The target is phosphocarrier protein HPr from Halobacteroidaceae: MVTKEVKIKNQTGLHARPAALLVDVANKFESELKIIHGNKEANVKSIISLISLAIGCDDAVIIQGDGVDEEEAVAEIATIIKGKFNE

The starting antibody Fv, numbered sequentially along each chain: VH: QVQLVQSGAEVKKPGASVKVSCKASGYTLTDSATNWVRQATGQGLEWMGGMILGVGLTGYAQKFQGRVTMTTNTAISTAYMELSSLRSEDTAVYYCVRQPEDGGKSKGGQLTAPWGQGTLVTVSS VL: QSVLTQPPSASGTPGQRVTISCSGSSSDLGGFLISWYQQLPGTAPKLLIYSNRNRASGVPDRFSGSKSGTSASLAIGGLQSEDEADYYCAALRFASGIRTVFGGGTRLTVL

Co-folded model of the target and the binder:
Amino acid sequence: MVTKEVKIKNQTGLHARPAALLVDVANKFESELKIIHGNKEANVKSIISLISLAIGCDDAVIIQGDGVDEEEAVAEIATIIKGKFNE
Amino acid sequence: QVQLVQSGAEVKKPGASVKVSCKASGYTLTDSATNWVRQATGQGLEWMGGMILGVGLTGYAQKFQGRVTMTTNTAISTAYMELSSLRSEDTAVYYCVRQPEDGGKSKGGQLTAPWGQGTLVTVSS
Amino acid sequence: QSVLTQPPSASGTPGQRVTISCSGSSSDLGGFLISWYQQLPGTAPKLLIYSNRNRASGVPDRFSGSKSGTSASLAIGGLQSEDEADYYCAALRFASGIRTVFGGGTRLTVL
């Protein structure tokens, strides 16, 4: 299991389009993938769960991966977030 | 029980429009995508479009862009597909389909993602 | 647009294992969720596999799905006469709006 903390920098936060991109990226990997914000968490592979977190700009989140490709998965998810979901 | 029930068969003339309804029961319509798929006799499945209202995502297949409109009345748990400027090649069975999704919250749960029973639309002059 | 290629037909005898392939023509399947549908003659399709390898409710464990690189597979073990049907793969993605693409279908004959 690996974790990485990242900050959401895009202006709209984890809104419909960023969430859709993140789900597509997460679906490339075998690992279980979670995004954690405070006391709440969501499966990164579930677009409805991601949107329900209501994560905004400047929120810090923890990306957690657990599985055979956990390091690659967490790194790629962190990269997409740091790149502001290609906005 | 999770179920999708569609409106009855329709016969239309070329140039007309058709609106097929799809009533969902046993789940909240906004919790998953609703897709529309058609199948001409003896042919394969053809995706027309889909939407997730709770997320605000919609997509139409390029072939139908400009002719298809998908709407929802959440008060009565009903999705609609309207296809305009009908041609004879639009003769097909039209299905509404719940998008399969892993749910995200529990591992190992088995998903029920039904198809509607189908609506035959016949376009003839 | 992406195209999913399936063999138009497949066959096997009772008790055998049959595999049906589903491959992308011009793009990586990496960001797609693969599902598999069974269509018996004269009926609506039925979900077999979703999210690449998860069985839908009521589907026997002799049905299994996998995805690797640019292709996906449906395997049917312990083939039975009632497995004779049309089988479709479908690929789902979200990033450019919701999109689903179906394969052309495979007609499975049980000999």

All structures and binding outcomes here are computed predictions, untested by experiment.

## Design 1: heavy 31, 109 and 111

The mutations are heavy Asp31→Lys, Gly109→Asp and Leu111→Asn. Asp31, in CDR-H1, grazes target Ile48, while the two CDR-H3 residues have no lasting contact. Compared with the starting sequence, this set produces tighter predicted binding.

The new residues add no contacts, and heavy Val55 loses its packing on target Ala16, so the contacts do not explain the gain. This design becomes the parent sequence, the best so far, on which further mutations are made.

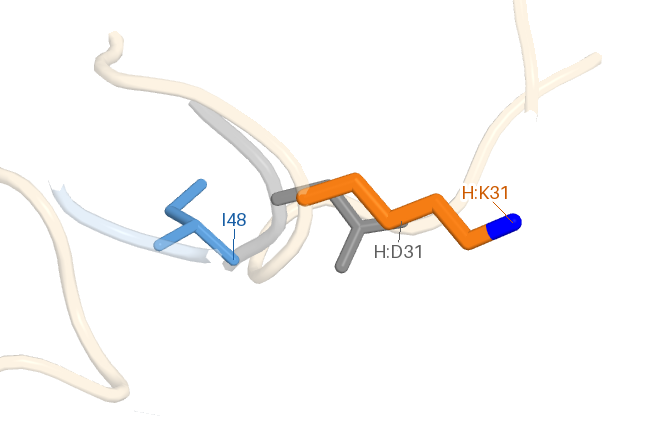
Heavy Asp31→Lys near target Ile48, with the old side chain gray, the new one orange and the target blue. Dashes in these pictures mark polar contacts in a single prediction; only those that persist from model to model count as bonds in the text.

## Design 2: heavy 101 and 103, light 94

Heavy Glu101→Asp and Gly103→Ser join light Phe94→Tyr. Glu101 skims target Ser46, Ile47 and Ile48, and Gly103 skims target Asn43. Phe94, in CDR-L3, packs against target Ala20, Val23 and Ile47, with a backbone hydrogen bond to Asp24. In this variant, predicted recognition of the target is better.

Asp101 hydrogen-bonds to target Ser46 and packs against it and Ile48, perhaps because the shorter side chain positions its carboxylate well. Ser103 remains peripheral, and Tyr94 keeps the old contacts. Heavy Asp102 gains a backbone bond to target Asn43 and heavy Val55 regains Ala16, though light Arg53 loses its salt bridge to target Glu30. All three mutations enter the parent sequence, with no way to divide the credit.

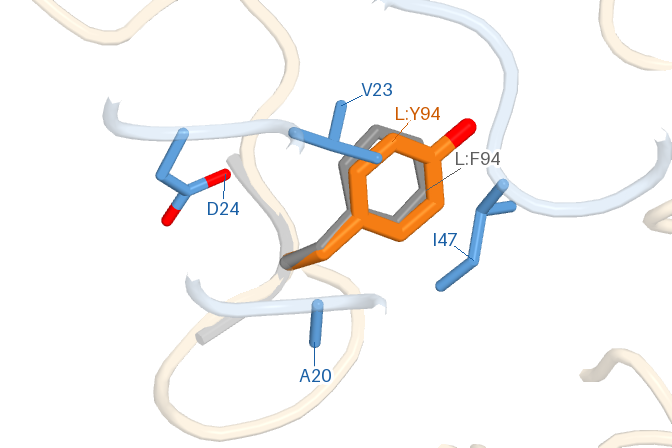
Light Phe94→Tyr with target Ala20, Val23, Asp24 and Ile47.

## Design 3: heavy 103, light 31 and 94

Heavy Ser103→Gly and light Tyr94→Phe restore the original residues, alongside light Gly31→Arg. Ser103 brushes target Asn43, Ser46 and Ser49, Tyr94 covers the Ala20 patch, and Gly31 brushes target Asp24, Asn27 and Lys28. The outcome for modelled engagement is a loss.

Arg31 forms a salt bridge with target Asp24 but sits near the like charge of Lys28. Light Arg93 also pairs with Asp24, while light Phe94 and Ala95 lose their backbone bonds to it. The salt bridges may be a poor trade, and the parent sequence stays.

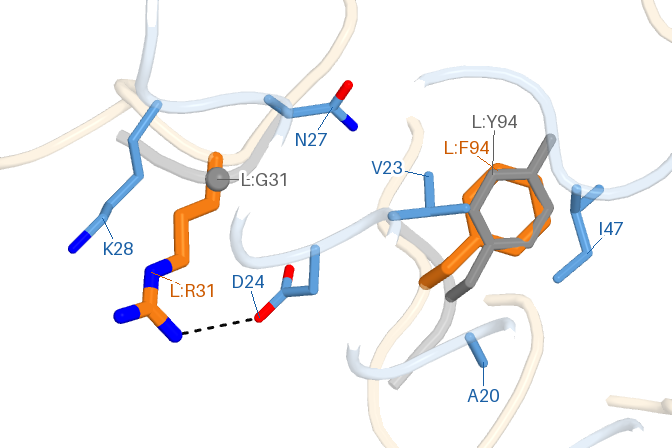
Light Tyr94→Phe and Gly31→Arg with target Ala20, Val23, Asp24, Asn27, Lys28 and Ile47.

## Design 4: heavy 52 and 105, light 53

This design combines heavy Ile52→Leu and Lys105→Asn with light Arg53→Phe. Ile52, in CDR-H2, packs on target Ile48, while Lys105 and Arg53 lightly touch target Glu41 and Glu30, respectively. Relative to the parent sequence, the mutations give looser predicted binding and are dropped.

Leu52 only grazes target Ile47, the other two lose contact, and heavy Leu57 leaves target Ala16 and Ile47. Lost hydrophobic packing is a likely cause, though removing positive charges near glutamates may contribute.

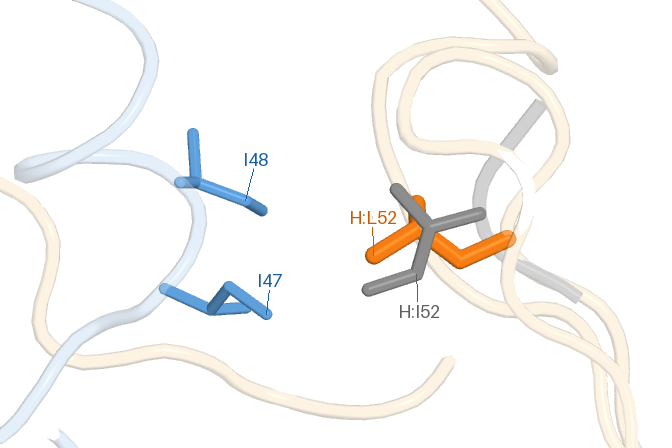
Heavy Ile52→Leu with target Ile47 and Ile48.

## Design 5: heavy 57 and 103, light 31

Heavy Leu57→Ile alters a residue resting on target Ala16 and Ile47. Heavy Ser103→Arg and light Gly31→Leu enlarge two residues that make only glancing contact. The variant is predicted to recognize the target less well and is set aside.

Arg103 reaches target Ile48 and Leu31 reaches Lys28, but Ile57 loses Ile47 and heavy Val55 loses Ala16. Isoleucine branches closer to the backbone than leucine and may fit this patch less well.

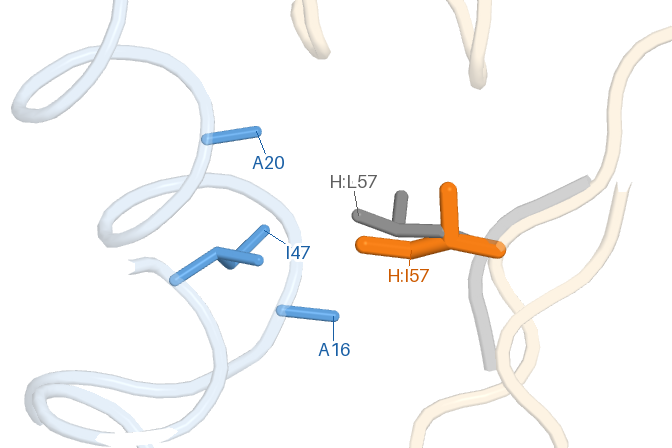
Heavy Leu57→Ile with target Ala16, Ala20 and Ile47.

## Design 6: heavy 102, light 30 and 95

Heavy Asp102→Ser, light Gly30→Ser and light Ala95→Phe change residues whose backbones hydrogen-bond to target Asn43, Lys28 and Asp24, respectively. The result is a decline in computed engagement, so the parent sequence stands.

Phe95 keeps its bond and packs on target Ala20 and Leu21. Both serines lose theirs, and heavy Asp101 stops packing on target Ser46 and Ile48. Even a backbone bond can depend on the side chain, probably through its influence on loop shape.

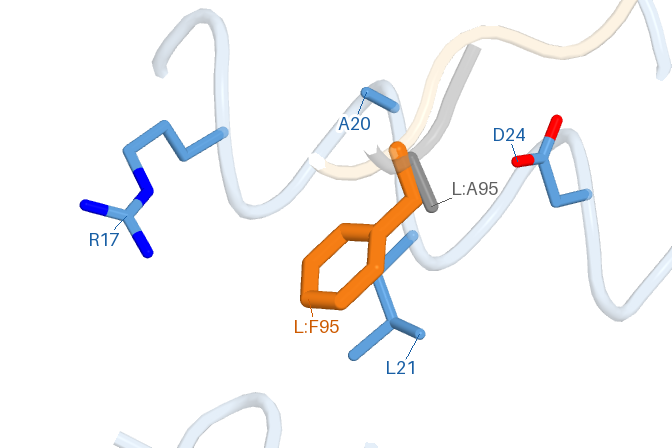
Light Ala95→Phe with target Arg17, Ala20, Leu21 and Asp24.

## Design 7: light 32, 33 and 94

The light chain receives Phe32→Lys, Leu33→Glu and Tyr94→Gln. Phe32 grazes target Asn27, Leu33 packs against it, and Tyr94 lies on target Ala20, Val23 and Ile47. Together they yield predicted binding about equivalent to that of the parent sequence, which is retained.

The pose shifts. Glu33 hydrogen-bonds to target Asn43, Gln94 to the backbone of Ile47, and light Arg53 pairs with target Glu32, while heavy Asp101 loses Ser46. New polar contacts appear to offset the lost ones, so this says little about these residues in the earlier pose.

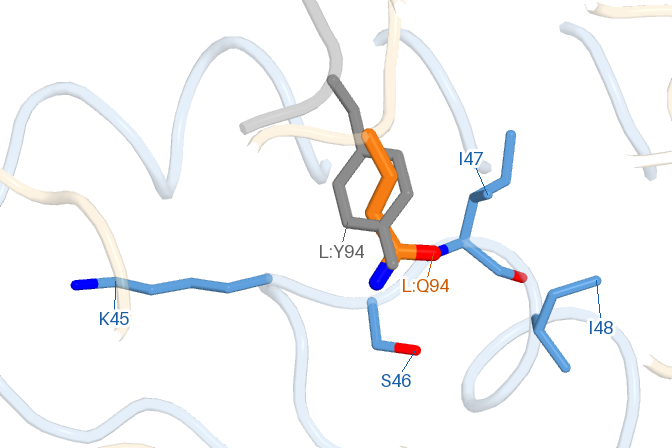
Light Tyr94→Gln with target Lys45, Ser46, Ile47 and Ile48, the old binder overlaid on the new pose.

## Design 8: heavy 31 and 101, light 32

Heavy Asp101→Gln replaces the hydrogen-bond partner of target Ser46. Heavy Lys31→Leu and light Phe32→Ser change residues that skim target Ile48 and Asn27, respectively. Modelled recognition is poorer in this variant, which is discarded.

Leu31 and Ser32 remain marginal. Gln101 loses the Ser46 bond and its packing, and heavy Asp102 loses its bond to target Asn43. A longer, neutral side chain seems a poor substitute for aspartate here.

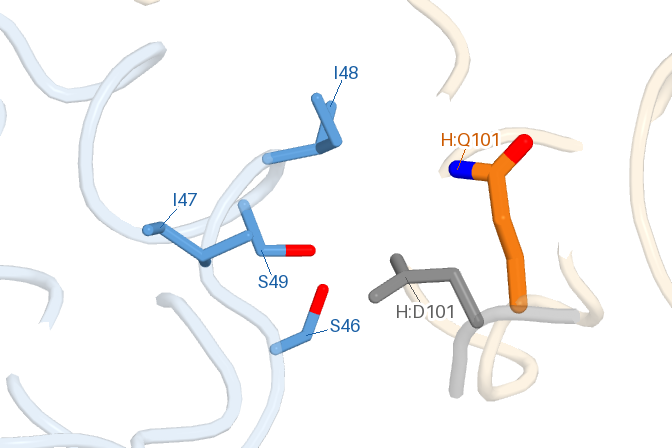
Heavy Asp101→Gln with target Ser46, Ile47, Ile48 and Ser49.

## Design 9: heavy 103, light 93 and 94

Heavy Ser103→Tyr accompanies light Arg93→His and Tyr94→His. Ser103 lies at the interface rim, Arg93 grazes target Asp24, and Tyr94 spans target Ala20, Val23 and Ile47. The predicted effect on engagement is a loss, and nothing carries forward.

His94 adds a hydrogen bond to target Asp24 but gives up Val23. Tyr103 packs on target Ile48, while heavy Asp102 loses its Asn43 bond. The smaller, more polar ring at light 94 may cover the hydrophobic patch less well.

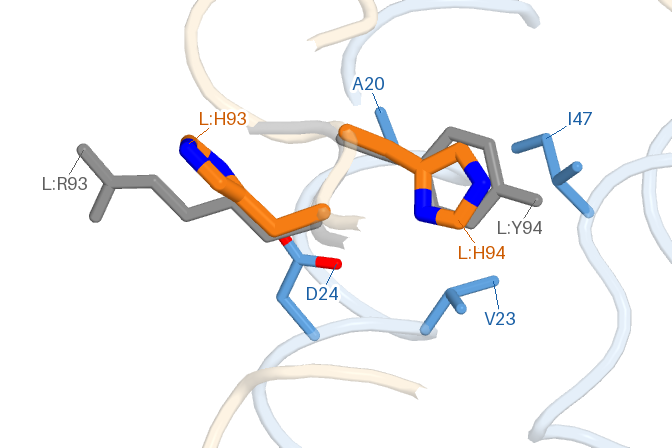
Light Tyr94→His and Arg93→His with target Ala20, Val23, Asp24 and Ile47.

## Design 10: heavy 55 and 101, light 30

The mutations are heavy Val55→Ile, heavy Asp101→Asn and light Gly30→Gln. Val55 packs on target Ala16 and Ile51, Asp101 bonds to Ser46, and Gly30 bonds to the Lys28 backbone. Against the parent sequence, they produce much looser predicted binding and are rejected.

Ile55 keeps only target Ile51, and heavy Leu57 loses Ala16 and Ile47. Asn101 and Gln30 both lose their hydrogen bonds. Asparagine matches aspartate in size, hinting that charge matters at heavy 101, but several contacts fail at once.

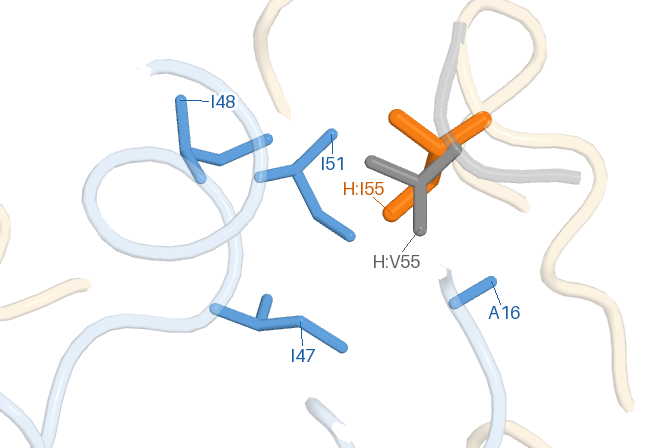
Heavy Val55→Ile with target Ala16, Ile47, Ile48 and Ile51.

## Design 11: heavy 57 and 103, light 30

Heavy Leu57→Met and Ser103→Thr come with light Gly30→Tyr. Leu57 rests on target Ala16 and Ile47, Ser103 brushes the Ser49 region, and Gly30 bonds to Lys28. Predicted recognition is intact but no better, leaving the parent sequence unchanged.

Flexible Met57 preserves both contacts. Tyr30 trades the backbone bond for packing on target Lys28. Thr103 packs on target Ile48 and gains a backbone bond to Ser49, and light Arg53 pairs with Glu30 again. These gains may compensate for the lost bond.

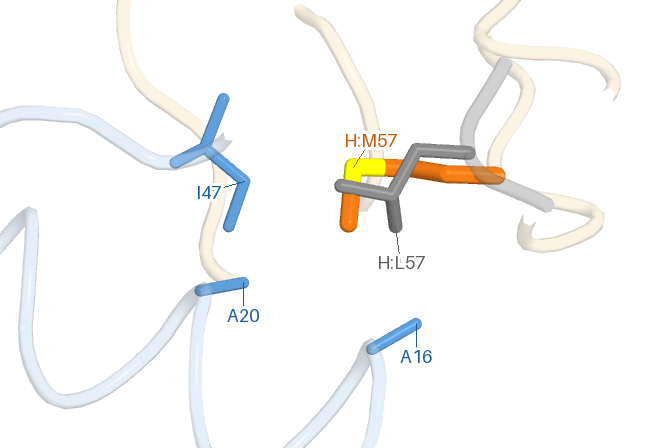
Heavy Leu57→Met with target Ala16, Ala20 and Ile47.

## Design 12: light 32 and 54

Light Phe32→His changes a residue grazing target Asn27, and light Asn54→Lys changes a CDR-L2 residue with no stable contact. The outcome for computed engagement is an improvement, making this the parent sequence.

Neither new residue adds a contact, but neighboring light Arg53 recovers its salt bridge with target Glu30. The mutations may act indirectly by favoring that pairing, although its return in design 11 came with no net gain.

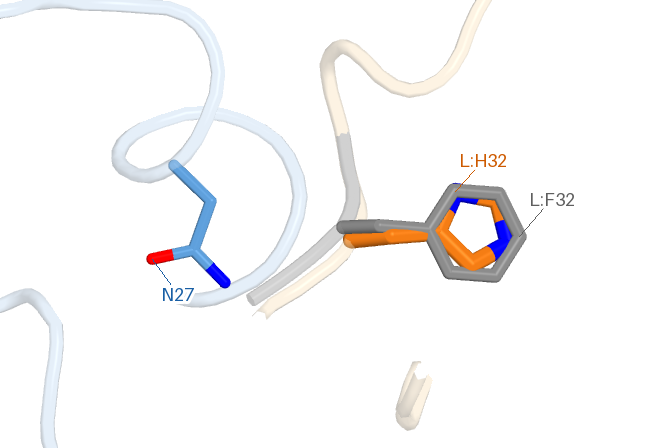
Light Phe32→His beside target Asn27.

## Design 13: heavy 101 and 102, light 94

Heavy Asp101→Gly and Asp102→Arg are combined with light Tyr94→Phe. The aspartates bond to target Ser46 and Asn43, respectively, and Tyr94 covers the Ala20 patch. Compared with the parent sequence, predicted binding is far looser, and the design is dropped.

No reliable pose emerges, so new contacts cannot be described. Removing both negative charges and adding a positive one plausibly disrupts how CDR-H3 meets the target.

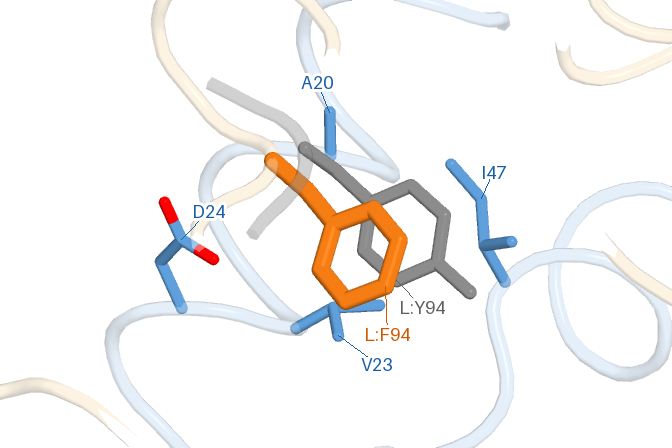
Light Tyr94→Phe with target Ala20, Val23, Asp24 and Ile47.

## Design 14: heavy 103, light 94

Heavy Ser103→Gly and light Tyr94→Phe recur, now on their own. Ser103 skims target Asn43, Ser46 and Ser49, while Tyr94 packs on Ala20, Val23 and Ile47. This variant shows poorer modelled recognition and is not kept.

The contacts hardly change and offer no clear explanation. At least one of the two hydroxyl-bearing residues appears to help, which suggests that design 3's loss need not come from light Arg31 alone.

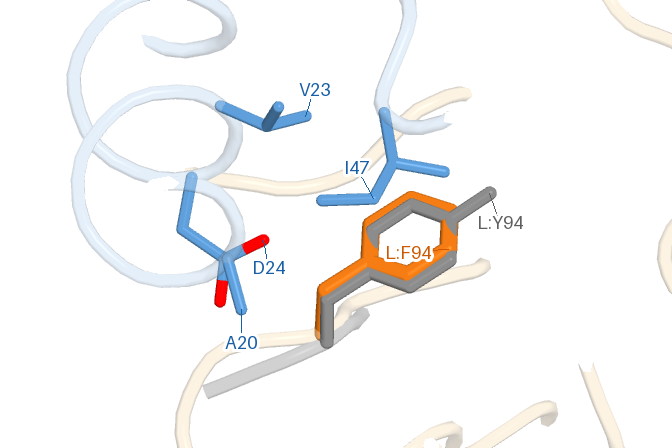
Light Tyr94→Phe beside target Ala20, Val23, Asp24 and Ile47.

## Design 15: light 30 and 94

Light Gly30→Leu and Tyr94→Leu replace the backbone partner of target Lys28 and the ring on the Ala20 patch. The outcome is a large loss of predicted engagement, and the parent sequence remains.

Leu30 packs on target Lys28 without the hydrogen bond, while Leu94 retains tyrosine's contacts. Design 11 tolerates losing that bond, so the missing ring may matter too, though neither mutation is isolated.

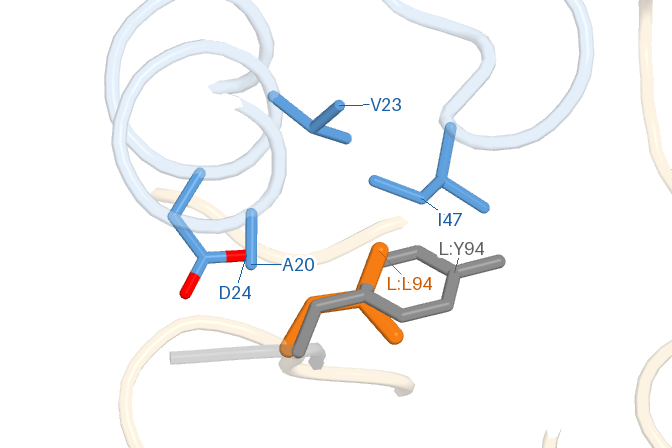
Light Tyr94→Leu with target Ala20, Val23, Asp24 and Ile47.

## Design 16: heavy 103, light 95

Heavy Ser103→Gln lengthens a rim residue near target Ser49. Light Ala95→Leu enlarges one that packs on target Asp24 and bonds to it through the backbone. The pair gives roughly equivalent predicted binding and is not adopted.

Gln103 stays peripheral. Leu95 loses the bond but reaches target Leu21, and heavy Val55 gains Ile47 and Ile48. Added packing seems to balance the loss.

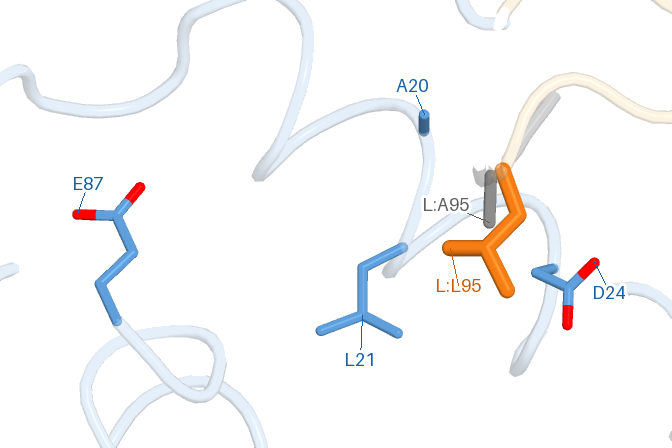
Light Ala95→Leu with target Ala20, Leu21, Asp24 and Glu87.

## The resulting antibody

The best overall is design 12: VH: QVQLVQSGAEVKKPGASVKVSCKASGYTLTKSATNWVRQATGQGLEWMGGMILGVGLTGYAQKFQGRVTMTTNTAISTAYMELSSLRSEDTAVYYCVRQPDDSGKSKGDQNTAPWGQGTLVTVSS VL: QSVLTQPPSASGTPGQRVTISCSGSSSDLGGHLISWYQQLPGTAPKLLIYSNRKRASGVPDRFSGSKSGTSASLAIGGLQSEDEADYYCAALRYASGIRTVFGGGTRLTVL

It carries heavy Asp31→Lys, Glu101→Asp, Gly103→Ser, Gly109→Asp and Leu111→Asn, with light Phe32→His, Asn54→Lys and Phe94→Tyr. Its predicted binding is far better than the starting sequence's, with moderate confidence in the interface.

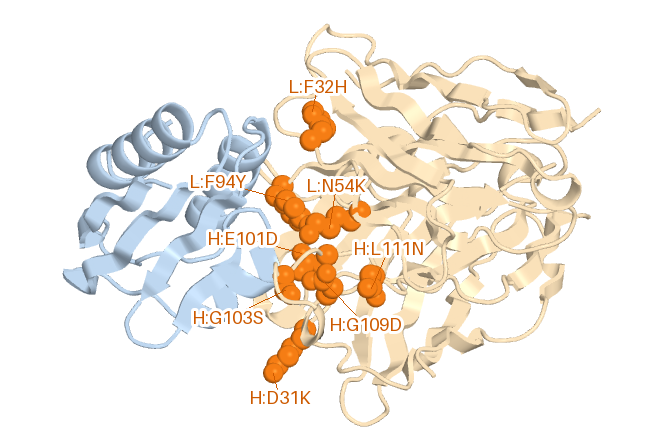
The final complex, with the target pale blue, the binder pale orange and the mutated side chains as orange spheres.

## What this target wants

The predictions favor hydrophobic cover for the target's helical surface: heavy Ile52 on Ile48, heavy Val55 on Ala16 and Ile51, heavy Leu57 (or methionine) on Ile47, and light Tyr94 on Ala20, Val23 and Ile47.

Around that core, they favor aspartates at heavy 101 and 102, bonding to target Ser46 by the side chain and Asn43 by the backbone, respectively. Small residues at light 30 and 95 preserve backbone bonds to target Lys28 and Asp24, though larger ones are sometimes tolerated. Light Leu33 packs on target Asn27, light framework Lys67 bonds to that residue's backbone, and light Arg53 supplies a positive partner for target Glu30.

The predictions argue against replacing either aspartate, swapping the branched CDR-H2 residues for close relatives, or assuming that an extra salt bridge or more bulk will help. Because every design changes several residues, these preferences are inferences from combinations.